Target, a nucleotidyltransferase from Actinomycetes (possibly a single domain of it): MPQIIDAPVDVELTSDGDPRAFVWNRFEHTVIGQPQAVFKRTRWWENAGSPTRIDTELWRLDASRGGEEQRRYDLRRGADGTWTLALDWG

Starting design, an 88-residue helical minibinder: MSKEEIEESYGFLLTINTVRESAEIAADARIALEEVDRLMARVDAKGDDSENVRMLLSDIRYNRRKIMKKLRRLEARDAAGGGPAANN

This is the structural model for those sequences.
């Protein structure tokens, strides 16, 4: 069962915009293998009457801390570009 | 509610929906239900009647219905299946 973390994290990206690493609890977790973009949606937010559907990137990936066993995580990127560690799958 | 707060709420809805989709037993789906109900209560407590917040609440309620549907299915399956020691 996944654990909901929902906490802000710093994410290092590749030149293609894919997550390569993130810092959680002061430790760097390095992405292993190819991360998967699970969900992405475009929205428009300039007018008060416009729909508010959010352009959110959801990424699922394996990462490990310093050679420890890898764990599966979901990272979420909000429209403002900030990243959240959403889920720890184990 | 600010634009940022609405966006944060939609982000959390996405996480809740992921938990619902991954649920394998009723207990997993109940976690999603608890979280969507907490989110709905927080948004309701704002007392904001703007169109954007009404849309957010509508989306929250829609996702709650999906959670309830999955929960009912998992409850029926858990009751029928039991553990290996319960039935063949």
């Amino acid at each position: 069962m996944p654990q909901i973390i929902d906490a802000p994290v710093d994410v290092e990206l590749t030149s293609d915009g894919d997550p390569r690493a993130f810092v959680w609890n002061r430790f760097e977790h390095t992405v292993i293998g190819q991360p998967q973009a699970v969900f992405k949606r475009t929205r428009w937010w300039e007018n008060a009457g416009s729909p508010t559907r959010i352009d959110t990137e959801l990424w699922r990936l394996d990462a490990s801390r310093g050679g420890e066993e890898q764990r599966r995580y979901d990272l979420r990127r909000g429209a403002d570009g900030t990243w959240t560690l959403a889920l720890d799958w184990g | 509610m600010s634009k940022e707060e609405i966006e944060e709420s939609y982000g959390f809805l996405l996480t809740i929906n992921t938990v619902r989709e991954s649920a394998e037993i009723a207990a997993d789906a109940r976690i999603a239900l608890e979280e969507v109900d907490r989110l709905m209560a927080r948004v309701d407590a704002k007392g904001d009647d703007s169109e954007n917040v009404r849309m957010l609440l509508s989306d929250i309620r829609y996702n709650r219905r999906k959670i309830m549907k999955k929960l009912r299915r998992l409850e029926a399956r858990d009751a029928a299946g039991g553990g290996p020691a319960a039935n063949n």

The site on the target is made of strands and nearby loops. The strands present nonpolar residues such as Trp44, Ile54, Leu87 and Trp89 alongside the polar Asp6, Lys40, Thr42, Thr56 and Arg76. The loops add Met1, Pro2, Ile4, Trp45, Glu46 and Asp80. All structures and outcomes here are computed rather than measured. Mutations are always in the binder, and each mutant is built from and compared with the current lead, the best design up to that point.

The first mutant combines Glu4Lys and Glu7Leu in helix 1. The starting design has no reliable placement on the target, so neither glutamate has assignable contacts. The mutant is a better predicted binder and becomes the current lead. Leu7 rests against target Ile54, and Lys4 grazes target Asp80. A nonpolar partner for isoleucine and a positive charge near aspartate are both plausible gains, but their contributions cannot be separated.

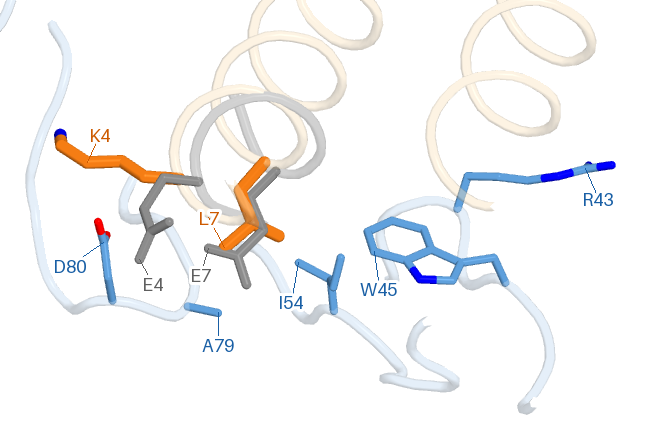
Glu4Lys and Glu7Leu with target Trp45, Ile54 and Asp80, showing old side chains in gray, new ones in orange and target residues in blue. Dashes in these pictures mark polar contacts in a single prediction; the text counts only contacts that most of the models share.

Gly11Phe in helix 1 is paired with Ile31Trp in helix 2. The Gly11 backbone hydrogen-bonds to target Arg76, while Ile31 lies against target Met1. Computed binding goes down sharply, and the complex is no longer modelled with confidence. Both mutations add bulk where the chains already meet, so either could hold them apart.

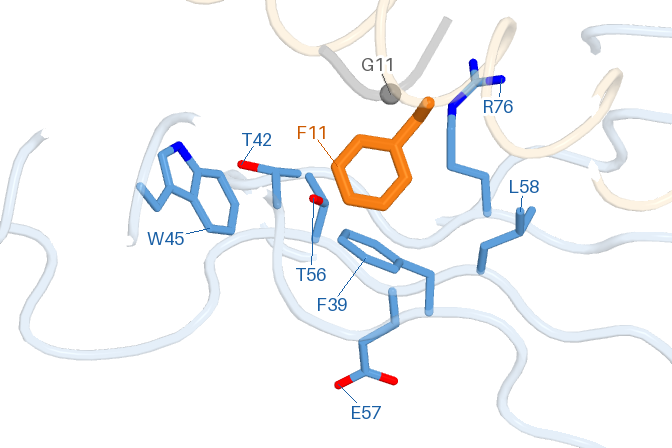
Gly11Phe with target Phe39, Thr56, Leu58 and Arg76.

Phe12Glu and Asp28Leu replace a helix 1 ring that touches target Asp6 and a helix 2 carboxylate that touches target Met1. This mutant is far inferior by the score and has no dependable binding mode. Glu12 would bring a negative charge close to target Asp6, making repulsion a likely factor, although Leu28 may also contribute.

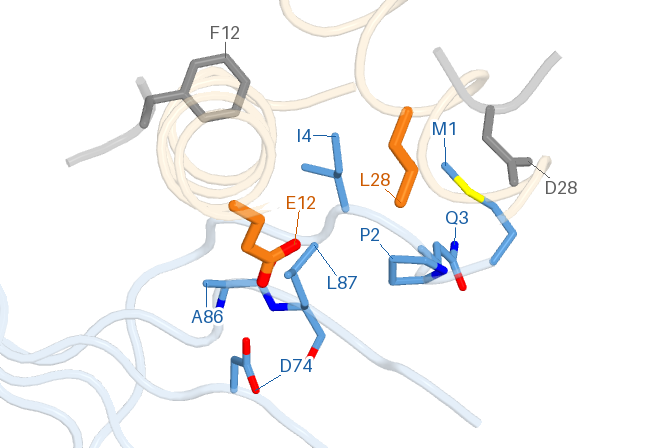
Phe12Glu and Asp28Leu laid onto the current lead's pose, with target Met1, Pro2, Ile4 and Leu87.

Lys3His alters a helix 1 residue that has no consistent contact with the target at this stage. The mutant is a poorer predicted binder, and its placement becomes uncertain. The contacts do not explain this, though the loss of positive charge may matter.

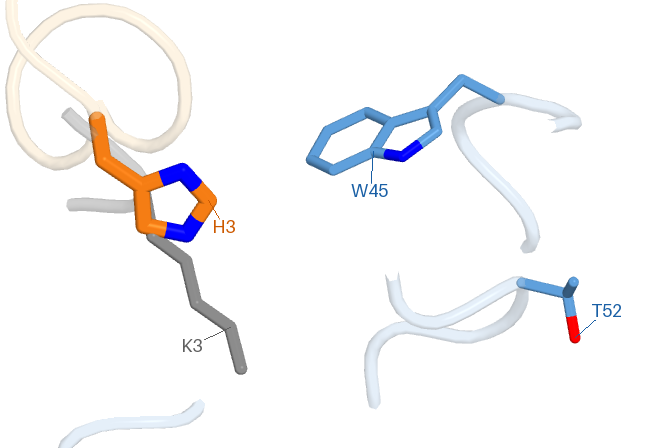
Lys3His with target Trp45 and Thr52.

Thr18Lys in helix 1 comes with Met55Asn in helix 3. Thr18 sits against target Leu87 and Trp89, and Met55 against target Trp45. The pair is expected to reduce affinity greatly, and no convincing complex emerges. Both mutations put more polar groups against hydrophobic surface, where shedding their water would probably be costly.

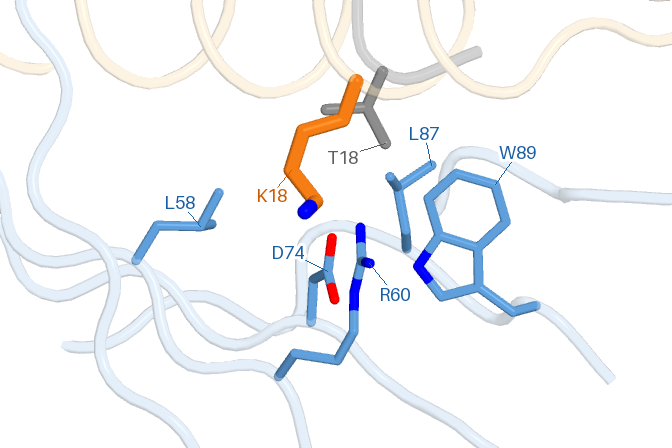
Thr18Lys with target Arg60, Asp74, Leu87 and Trp89.

Asp28Ile changes only the helix 2 aspartate beside target Met1. Computed binding falls steeply, leaving the binder without a settled position. Isoleucine might seem a natural partner for methionine, so that contact does not account for the result. The aspartate's charge or compact shape may be important.

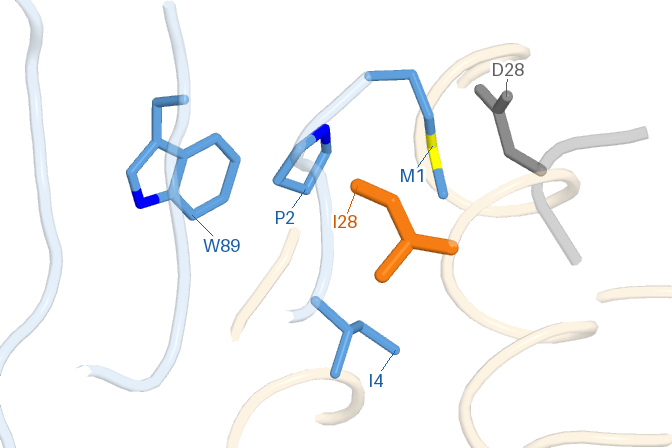
Asp28Ile superimposed on the current lead's pose, with target Met1, Pro2, Ile4 and Trp89.

Glu35His, further along helix 2, replaces a glutamate that only brushes target Ile4. The mutant is superior by the score and becomes the current lead, retaining Lys4 and Leu7. His35 packs against target Ile4, and the binder shifts: Lys3 gains a salt bridge to target Glu46, and Asn52 a hydrogen bond to the backbone of target Trp45. A largely neutral ring probably suits isoleucine better than a carboxylate does, and the distant contacts may supply part of the gain.

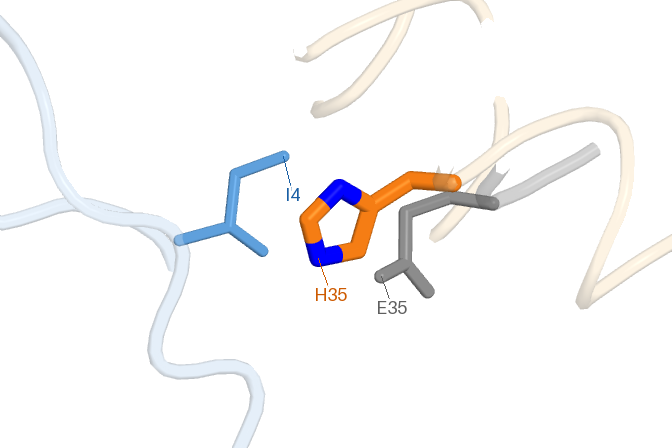
Glu35His with target Ile4.

Asp28Trp puts a large aromatic residue in place of the aspartate, which still touches target Met1. The result is a much poorer predicted binder that cannot be placed reliably. Crowding is possible, but the smaller isoleucine also fares badly, suggesting that the common problem is exchanging aspartate for a hydrophobic residue.

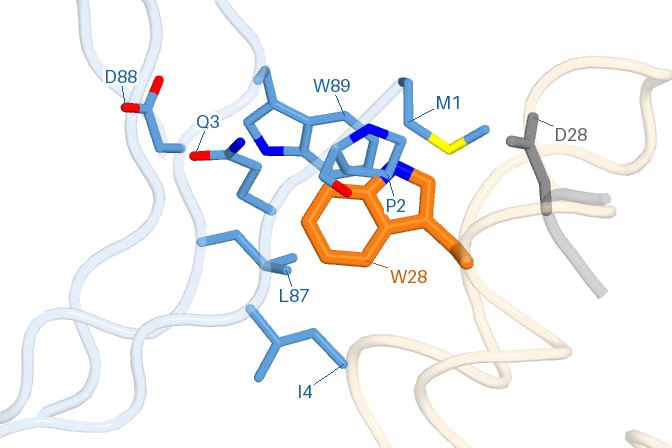
Asp28Trp laid onto the current lead's pose, with target Met1, Pro2, Asp88 and Trp89.

Tyr10His and Leu14Lys both lie in helix 1, where Tyr10 contacts target Thr42 and Leu14 contacts target Lys40 and Thr56. Computed binding goes down by a wide margin, and the arrangement of the chains is unresolved. Lys14 could repel target Lys40, while the smaller His10 might cover the threonine less well.

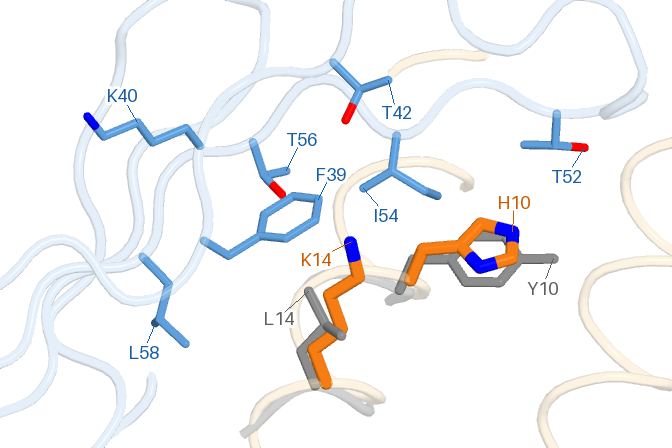
Tyr10His and Leu14Lys with target Lys40, Thr42, Ile54 and Thr56.

In the same helix, Glu8Val and Val19Ile change a glutamate that grazes target Arg76 and a valine resting on target Ile4. The mutant is far inferior by the score and yields no trustworthy contacts. Valine at position 8 removes a possible charge attraction and favors helices less, while isoleucine may overfill the space at position 19. Either could be responsible.

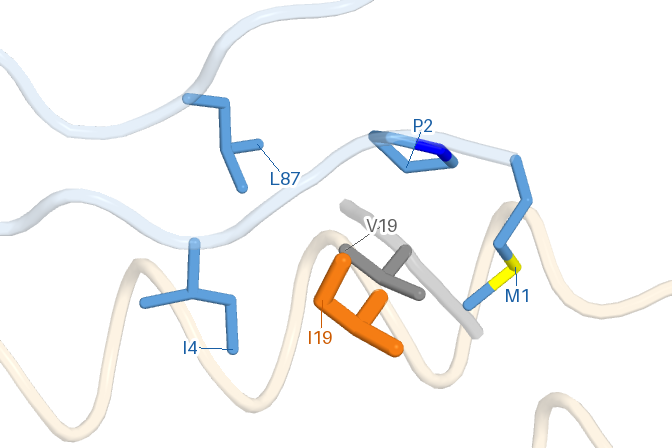
Val19Ile with target Met1, Pro2, Ile4 and Leu87.

Phe12Asp is combined with Met55His. In the current lead, Phe12 touches target Ile4 and Asp6, and Met55 lies on target Trp45. These mutations are expected to reduce affinity severely, and the binder has no well-defined position. As with Glu12, an acid near target Asp6 is suspect, but histidine may also be a poor substitute for the flexible, nonpolar Met55.

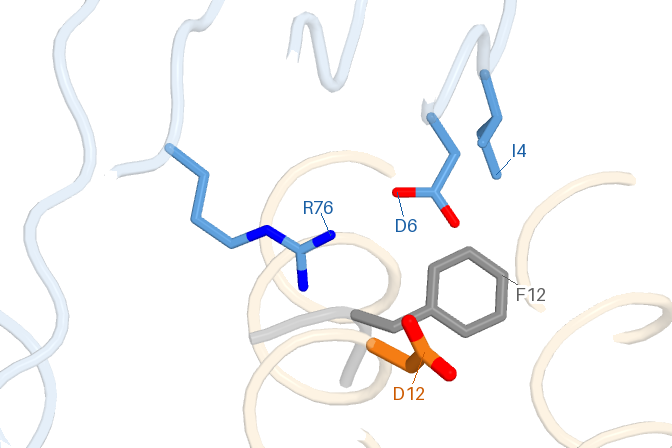
Phe12Asp with target Ile4, Asp6 and Arg76.

Glu8Val appears again, now with Ile31Leu. Glu8 lightly touches target Arg76, and Ile31 meets target Met1. The mutant is a poorer predicted binder. Val8 makes no persistent contact, and Leu31 lies against target Ile4. Elsewhere, Tyr10 loses target Thr42 and Asp28 loses target Met1. The packing appears to loosen beyond the mutated positions, though neither mutation is tested alone.

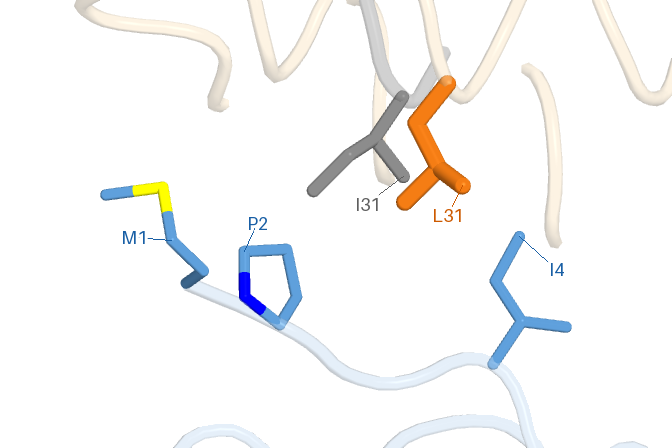
Ile31Leu with target Met1, Pro2 and Ile4.

Glu8Trp and His35Phe replace the glutamate at the edge of target Arg76 and the histidine on target Ile4. Computed binding is essentially unchanged, and neither mutation is carried forward. Trp8 hydrogen-bonds to target Asp6, and Phe35 keeps the contact with target Ile4. Position 35 may accept either ring, although opposing effects of the two mutations could also cancel.

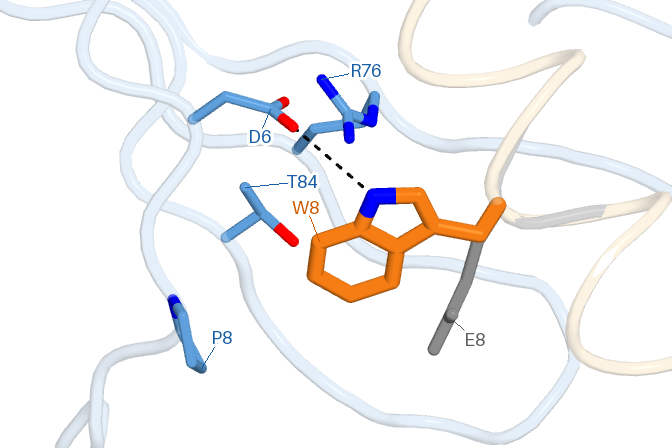
Glu8Trp with target Asp6, Pro8, Arg76 and Thr84.

Ile6Leu moves the branch point of a helix 1 side chain that leans on target Trp44. The mutant is inferior by the score. Leu6 has no stable contact, and the binder shifts. Tyr10 now reaches target Trp44, Ile31 reaches target Ile4, and Asp28 moves from target Met1 to Pro2, but Lys3 loses both its packing on target Trp44 and its salt bridge to target Glu46. Since the two isomers are similarly hydrophobic, shape is the likely difference.

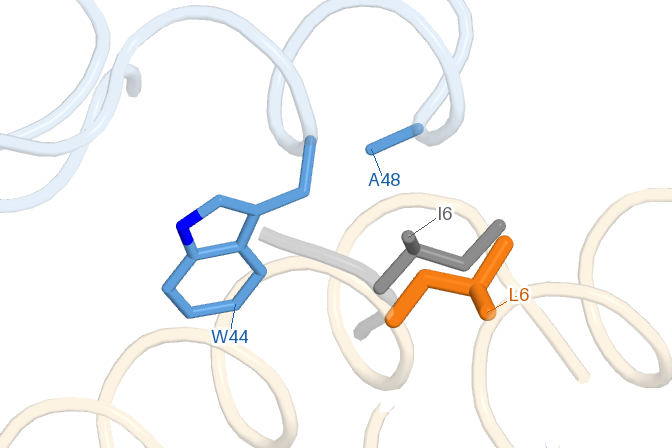
Ile6Leu with target Trp44 and Ala48.

Phe12Trp enlarges the ring that lies against target Ile4 and Asp6. The mutant is a far poorer predicted binder, with no credible docked arrangement. No charge is added, so the likeliest explanation is that the indole is too large for the space.

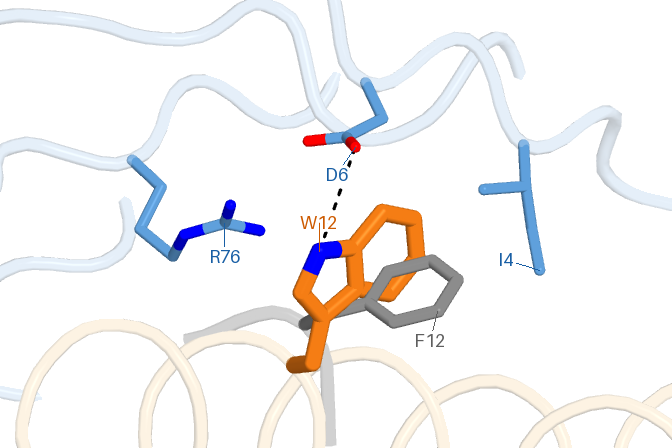
Phe12Trp with target Ile4, Asp6 and Arg76.

Phe12Leu exchanges the same ring, on target Ile4 and Asp6, for a smaller aliphatic side chain. Computed binding goes up greatly, and the mutant becomes the current lead. Leu12 keeps the contact with target Asp6 but not Ile4. Asp28 and Ile31 gain target Pro2, while Asp28 leaves target Met1 and Thr18 leaves target Leu87. Taken with the other substitutions here, this suggests that a moderately sized nonpolar residue lets the helices seat better, though the contacts alone do not explain so large a gain.

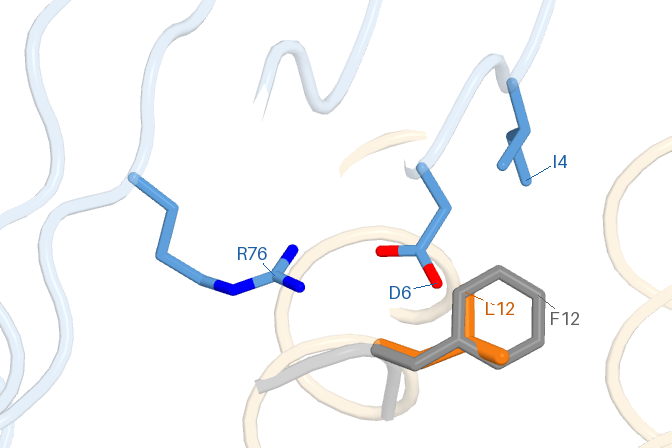
Phe12Leu with target Ile4, Asp6 and Arg76.

The best design overall carries Glu4Lys, Glu7Leu, Phe12Leu and Glu35His: MSKKEILESYGLLLTINTVRESAEIAADARIALEHVDRLMARVDAKGDDSENVRMLLSDIRYNRRKIMKKLRRLEARDAAGGGPAANN

It is a far better predicted binder than the starting design, and its interface is modelled with confidence.

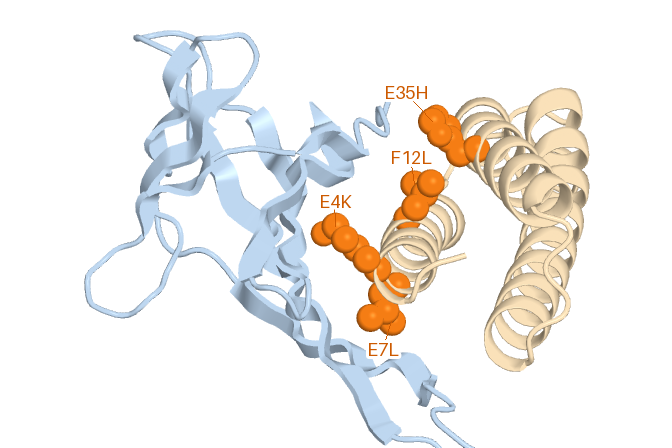
The whole final complex, with the target in pale blue, the binder in pale orange and the side chains that differ from the start as orange spheres.

The predictions favor an interface carried mainly by helix 1. Near its start, Lys3 and Lys4 form salt bridges with target Glu46 and Asp80, respectively, while Ile6 and Leu7 cover the hydrophobic patch of target Trp44 and Ile54. Isoleucine is preferred to leucine at position 6. In the middle, the Gly11 backbone and Thr15 hydrogen-bond to target Arg76, flanked by uncharged packing residues at Tyr10, Leu12 and Leu14. Position 12 shows the clearest size preference, with leucine ahead of phenylalanine and tryptophan far behind. Further along, the compact Thr18 and Ser22 meet target Trp89, and Val19 meets target Ile4 and Leu87.

Helix 2 covers the target's N-terminal Met1, Pro2 and Ile4. Here the predictions favor keeping Asp28 and Ile31 and having a ring such as histidine, rather than glutamate, at position 35. Helix 3 engages target Trp45 through Glu51, the hydrogen-bonding Asn52 and the nonpolar Met55.

Single mutants argue against hydrophobic replacements for binder Asp28, as well as Phe12Trp, Ile6Leu and Lys3His. With less certainty, because the mutations come in pairs, the predictions also disfavor acids at binder position 12, lysine at 14 or 18, polar residues at 55, valine at 8, and added bulk at 11, 19 or 31.